Antibody variants against a VOC family protein

The target was a VOC family protein from Pseudomonadota: MDKNNIGDMAWLDLTVDDAESVRDFYQQVIGWKSDSVSMGDYEDFVMLSPKGGDAQAGICHARGGNAELPPVWLPYFLVADIDQAVSAVEQNGGAMVTDIKSMGSDRYVIVKDPAGAHCALYYKG

The starting antibody Fv, with heavy (HC) and light (LC) chains each numbered sequentially, was: VH: QVQLVQSGAEVKKPGASVKVSCKASGYFFGFESIHWVRQAPGQGLEWMGRIYLRSDTAKYAPRLQDRVTMTRDTSTSTVYMELSSLRSEDTAVYYCARIRTRRGGSIDVWGQGTTVTVSS VL: DVVMTQSPLSLPVTLGQPASISCKSSQSFLDDDGDAYLNWFQQRPGQSPRRLIYKVSNRASGVPDRFSGSGSGTDFTLKISRVEAEDVGVYYCMQVIDLLITFGQGTRLEIK

Co-folded model of the target and the binder:
Amino acid sequence: MDKNNIGDMAWLDLTVDDAESVRDFYQQVIGWKSDSVSMGDYEDFVMLSPKGGDAQAGICHARGGNAELPPVWLPYFLVADIDQAVSAVEQNGGAMVTDIKSMGSDRYVIVKDPAGAHCALYYKG
Amino acid sequence: QVQLVQSGAEVKKPGASVKVSCKASGYFFGFESIHWVRQAPGQGLEWMGRIYLRSDTAKYAPRLQDRVTMTRDTSTSTVYMELSSLRSEDTAVYYCARIRTRRGGSIDVWGQGTTVTVSS
Amino acid sequence: DVVMTQSPLSLPVTLGQPASISCKSSQSFLDDDGDAYLNWFQQRPGQSPRRLIYKVSNRASGVPDRFSGSGSGTDFTLKISRVEAEDVGVYYCMQVIDLLITFGQGTRLEIK
């Protein structure tokens, strides 16, 4: 049974200029393993748990559609309606960090809360 | 709800190729992987490989790596498995399956299966 | 490569009696403290496999409590406390290691 529901934290990404060196940092600090994901002329990484290799997070280069993402860990929270979610962010003291982005039929946006903490809001299209 | 819906049954001759589709509907993240598993009549389950939805990065079972290709089309949320140089022993039901990130190494959704029959 | 070996491969059982299926992994890469990613699937005739047990001992949603899983290291067991007619089918153990899947050969449970 699929357990991803509205309000869940469905994914965790970090986007940085040098994803290889940051991957190496987390491998040394946490013991994560990695699986390379080709992005053409560079690779991004799926980070895997030390024992059974369960996928835990992405570590990605700040290139292409990710070029202007801040270098902070971004939890991805599922929302039912991304336009309504963005309106709620703005009405409640938050701010958009990016415009609404697309991934296939899916849409997402990076925002800050009133404390300045970052997250992503994700709509499955 | 998440569903994996596969293309219909196929009958092929030895030496041909088959391409089976698996359309994902419902919730999918880009780093989730779709796996292909087949089952010959009266036999067990055999893992064939996997592909991420975010990229054409695939990994194949060594026994099949020379004959299998997996691709995806993000705009239609569809992955494909193509098996070439078919032999009679490739007669099987072919399943696509999902392993979800951070949910502990298990298949949580199976496609309905696609029967491929290789006969002369 | 990891090989998963099930025994028995054929298991005739009288209705109402217990059944036990063994699964052994060829590697203990799982560091000897227990395999978090050992799964059991049931495949009824003509159907796709369905998940019974994940992470060694956790029952999937909708699975009756007569099914239980146990084990650690390289040795794992699926038990059915009282076999019912609907339990007929083939049972597979499975591991996912670094997003690679390995299945056991399957155990065919039949009512005798």

Every structure and effect on binding described here was computed, not measured in an experiment.

The first variant was HC R102->G + HC G104->S. The arginine lay against target Q56 and shared a backbone hydrogen bond with target A55, while the glycine's backbone bonded to target D54. Predicted binding was weaker than for the starting design, which remained the current lead. No reliable pose emerged, but either substitution may have disturbed the shape of CDR-H3.

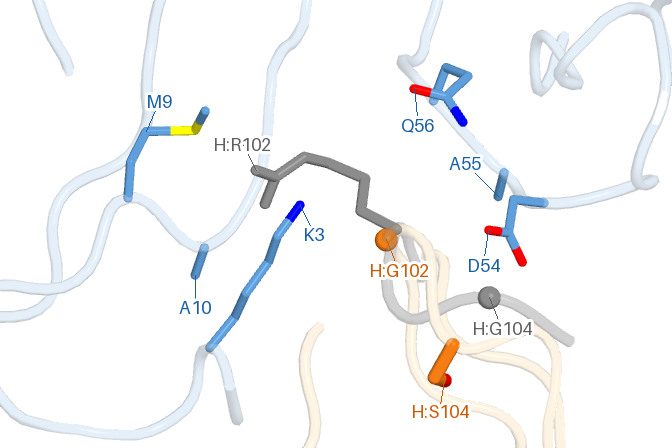
HC R102->G + HC G104->S near target D54, A55 and Q56, with old side chains in gray, new ones in orange and target residues in blue. In every panel, a dashed line is a polar contact in that particular model; the text counts only contacts that most of the models share.

HC Y52->D replaced a CDR-H2 tyrosine that hydrogen-bonded to target D35 and rested against target V37 and V46. It was predicted to be very harmful, and the complex could not be modelled with confidence. Aspartate probably gave up the ring's packing while bringing a negative charge near another.

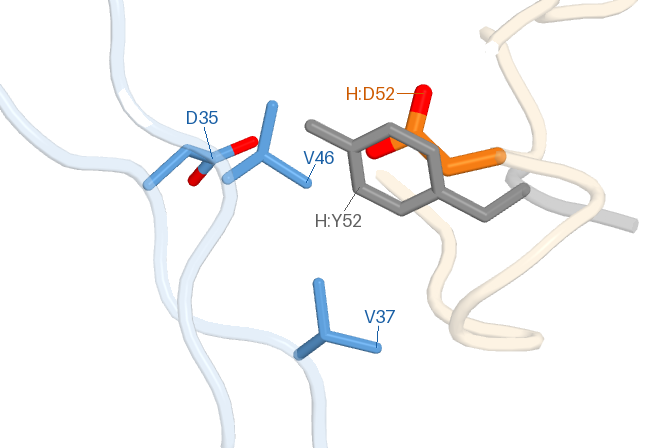
HC Y52->D overlaid on the lead's pose, beside target D35, V37 and V46.

HC Y52->K + HC R54->V changed the same tyrosine along with an arginine that formed a salt bridge to target D13. Predicted binding was much weaker, with no dependable pose. Any attraction between lysine and target D35 apparently could not offset what the two substitutions removed.

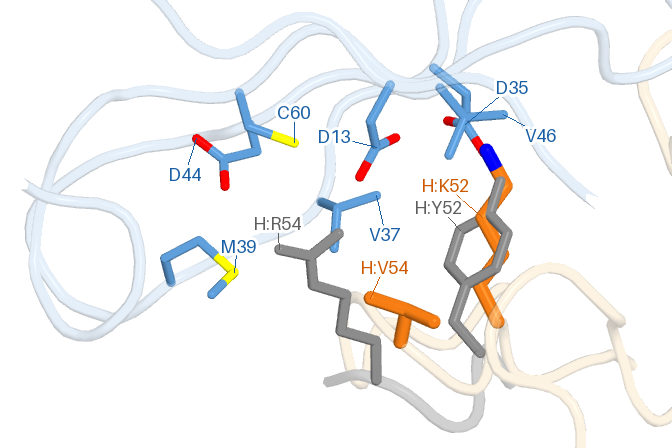
HC Y52->K + HC R54->V overlaid on the lead's pose, near target D13, D35 and V37.

In HC T101->V + LC D98->F, the old CDR-H3 threonine touched target W11 and A55, and the CDR-L3 aspartate paired with target K33 and bonded through its backbone to target G52. Predicted binding was essentially unchanged, and neither substitution was kept. Valine retained only target W11, while phenylalanine preserved the backbone bond and lay along target K33 and K51 to G53. That packing may have compensated for the lost salt bridge.

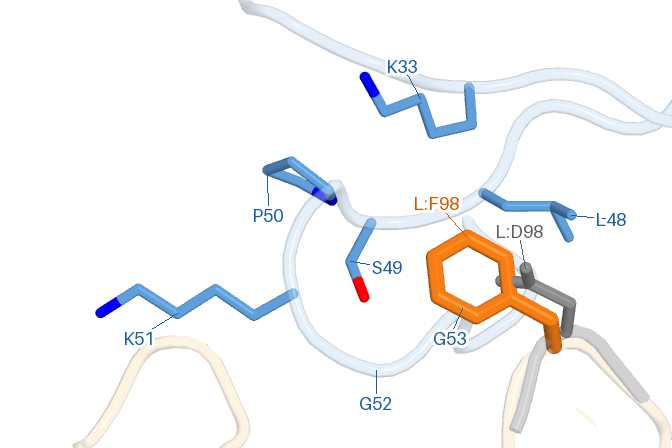
LC D98->F beside target K33, K51, G52 and G53.

HC T101->A shortened the threonine facing target W11 and A55. Predicted binding was stronger, and this became the current lead. Alanine kept those neighbors, and LC V96 gained contact with target G53. A methyl group seemed sufficient here, perhaps allowing a closer fit without burying a hydroxyl.

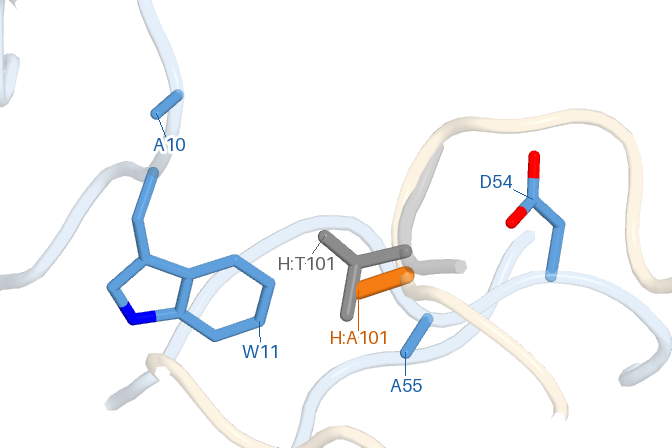
HC T101->A beside target W11 and A55.

Next came HC S55->A + HC R103->G. The CDR-H2 serine hydrogen-bonded to the backbone of target S38, whereas the CDR-H3 arginine only grazed target D8 and D54. The pair was predicted to be helpful and was carried forward. In a shifted pose, alanine met target V37, the backbones of HC G103 and HC G105 bonded to target D54, and LC Y37 gained a backbone bond to target K51. HC F31 and HC Y52 lost some packing. Glycine may have let the loop curl around target D54, though neither substitution was tested alone.

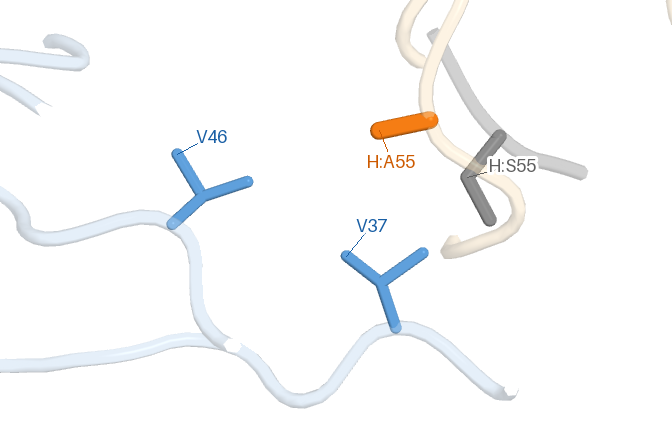
HC S55->A near target V37 and V46, with the old binder overlaid on the new pose.

HC F29->I + HC G105->Y altered a CDR-H1 ring nestled against target A10, W11 and Y122, and one of the glycines holding target D54. Predicted binding was far weaker, and the binder's placement was uncertain. Lost aromatic packing, crowding in the glycine loop, or both could have been responsible.

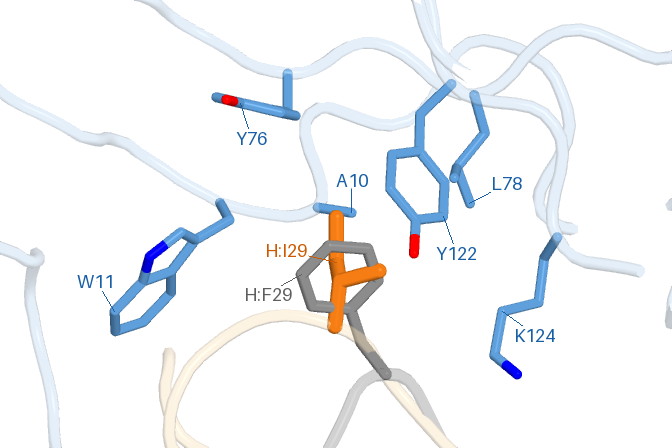
HC F29->I overlaid on the lead's pose, among target A10, W11 and Y122.

HC F31->K + HC G105->F changed that glycine together with the CDR-H1 phenylalanine covering target W11 and V46. The combination was predicted to be very harmful and gave no trustworthy pose. It plausibly put a charge on a hydrophobic patch and a bulky ring into a tight turn.

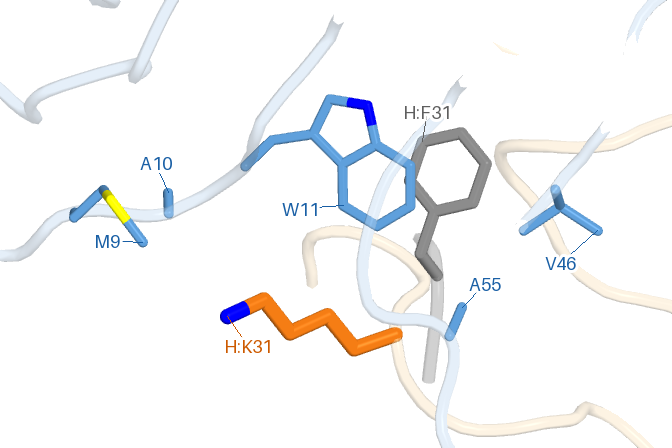
HC F31->K near target W11 and V46.

HC F31->K + LC L99->G paired the same lysine with removal of a CDR-L3 side chain that leaned on target L48. Predicted binding was much weaker, again without a convincing pose. Both substitutions probably sacrificed hydrophobic contact, but their shares could not be separated.

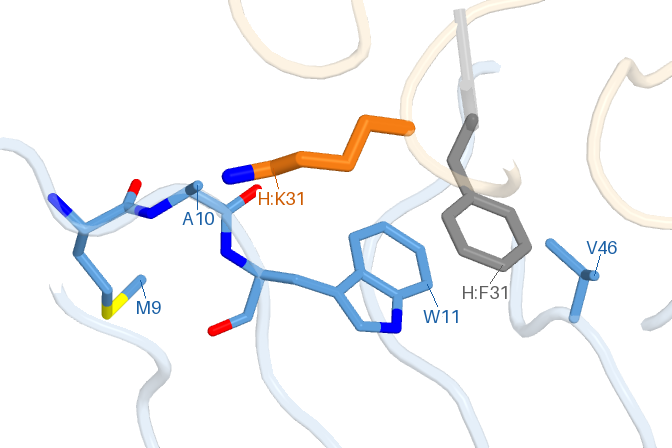
HC F31->K overlaid on the lead's pose, near target A10, W11 and V46.

LC A36->P replaced a CDR-L1 alanine that just brushed target K51. It was predicted to be very harmful. Proline made similarly little contact, but neighboring LC Y37 lost its backbone bond to target K51. Proline's rigidity may have distorted the loop enough to outweigh gains elsewhere, including a salt bridge from LC D33 to that lysine.

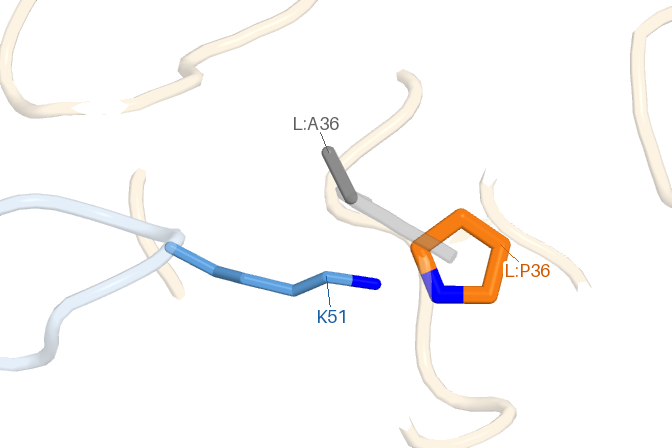
LC A36->P beside target K51, with the old binder overlaid on the new pose.

HC R54->K + HC T57->I changed CDR-H2 residues that, in the current lead, hydrogen-bonded to target Y122 and the backbone of target S36, respectively. The pair was predicted to be harmless but was not adopted. Lysine settled against target M103 and isoleucine against target D35 and V37, suggesting a roughly even trade of hydrogen bonds for packing.

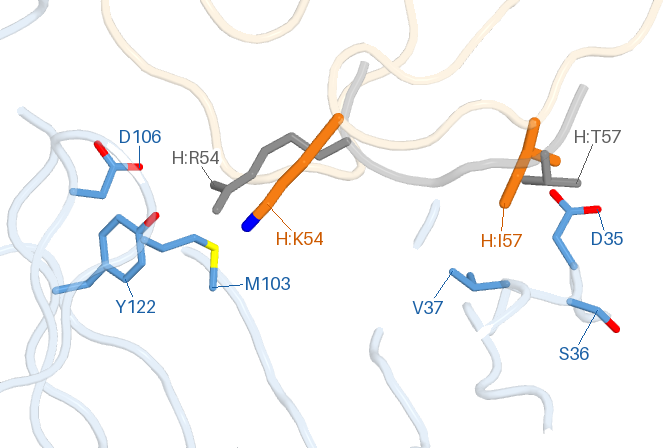
HC R54->K + HC T57->I near target D35, S36, V37, M103 and Y122.

HC G105->P + LC L99->Q replaced a glycine bonded to target D54 and the leucine on target L48. Predicted binding was far weaker, and no pose was well supported. Proline lacks the backbone NH that can donate a bond to aspartate, and polar glutamine is a poor partner for leucine, so either could have contributed.

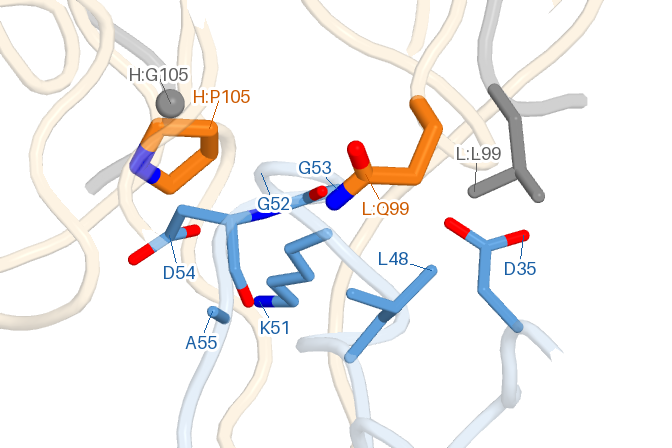
HC G105->P + LC L99->Q overlaid on the lead's pose, near target L48 and D54.

HC I99->A trimmed a CDR-H3 residue that scarcely reached target D54. This was predicted to be very harmful and left the pose unresolved. Direct contact did not explain the loss; the isoleucine may have braced the loop from within.

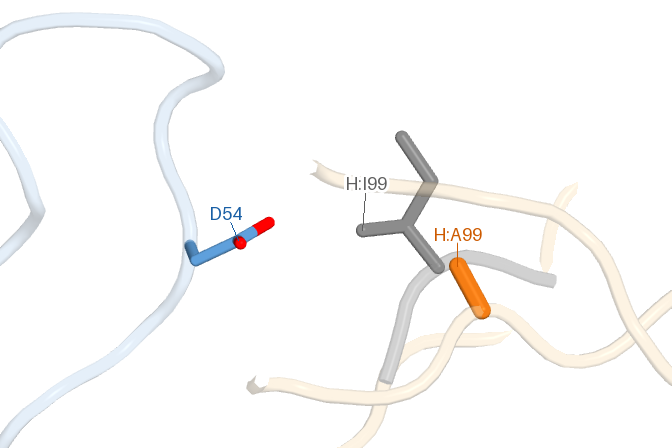
HC I99->A near target D54.

HC E32->D + LC L30->V shortened residues in CDR-H1 and CDR-L1, neither of which touched the target consistently. Predicted binding was stronger, making this the current lead. The new residues also lacked lasting contact, so the interface offered no explanation, although an effect on loop shape was possible.

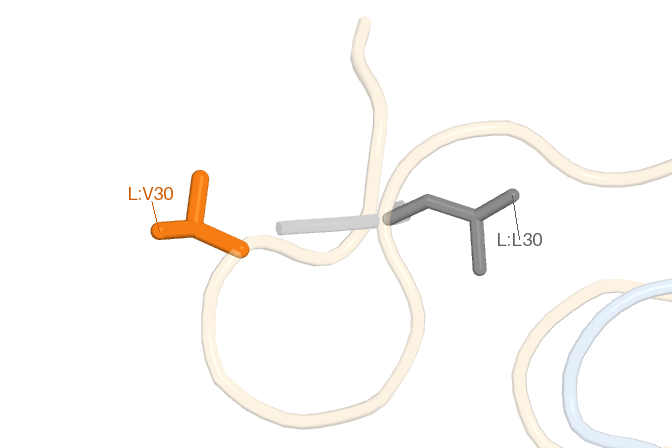
LC L30->V, with the old binder overlaid on the new pose and no target residue close enough to draw.

HC Y52->F removed the hydroxyl from the tyrosine bonded to target D35. Predicted binding was weaker. The ring touched target V46, but the hydrogen bond was gone. Together with the aspartate and lysine variants, this suggested a need for a hydroxyl held in place by a ring.

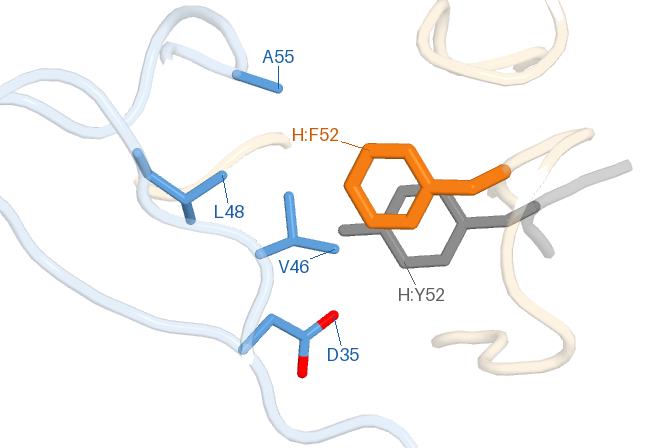
HC Y52->F beside target D35 and V46.

HC F28->I exchanged a CDR-H1 ring that only skimmed target D106 and K124. The substitution was predicted to be harmful. Isoleucine kept just a faint contact with target K124, a difference too small to explain the outcome clearly.

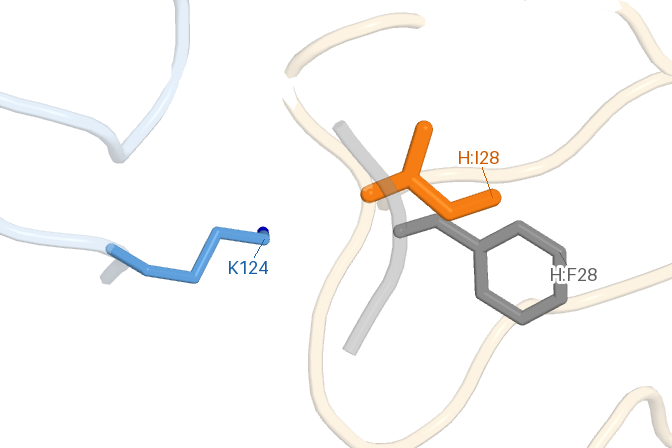
HC F28->I beside target K124.

The best design overall carried HC E32->D + HC S55->A + HC T101->A + HC R103->G + LC L30->V. Its predicted binding was much stronger than the starting design's, and its interface was modelled with moderate confidence.

Its sequence was: VH: QVQLVQSGAEVKKPGASVKVSCKASGYFFGFDSIHWVRQAPGQGLEWMGRIYLRADTAKYAPRLQDRVTMTRDTSTSTVYMELSSLRSEDTAVYYCARIRARGGGSIDVWGQGTTVTVSS VL: DVVMTQSPLSLPVTLGQPASISCKSSQSFVDDDGDAYLNWFQQRPGQSPRRLIYKVSNRASGVPDRFSGSGSGTDFTLKISRVEAEDVGVYYCMQVIDLLITFGQGTRLEIK

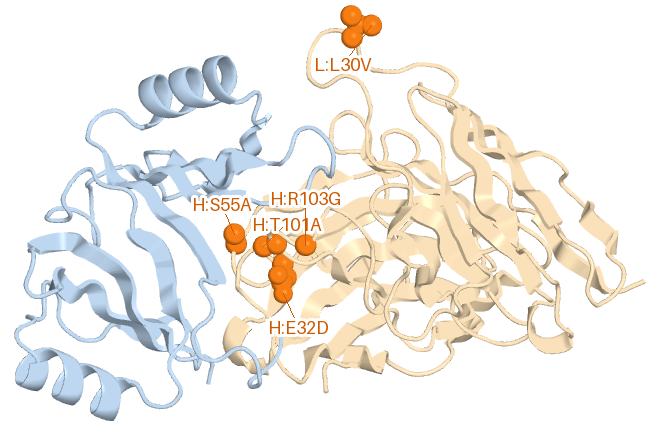
The final complex, with the target in pale blue, the binder in pale orange and side chains that differ from the start as orange spheres.

For this target, the predictions favored a CDR-H3 that gripped largely through its backbone. Glycines at HC 103 to 105 bonded to target D54, HC R102 bonded to target A55, and a small alanine at HC 101 fitted against target W11. Around that loop they favored hydrophobic side chains: HC F29 on target A10 and Y122, HC F31 on target W11, V37 and V46, HC A55 on target V37, and LC L99 on target L48. Apart from HC 101, these positions were changed only in pairs, so their individual importance remained uncertain. Target D35 was met by a salt bridge from HC R50, which was never varied, and a hydrogen bond from HC Y52, where tyrosine outranked every alternative tried.

The predictions tolerated paired substitutions involving HC 54, HC 57 and LC 98. They disfavored variants with bulk or proline at HC 105, charge at HC 31 or HC 52, or proline at LC 36. They also favored keeping HC I99 and HC F28, both of which mattered despite hardly touching the target.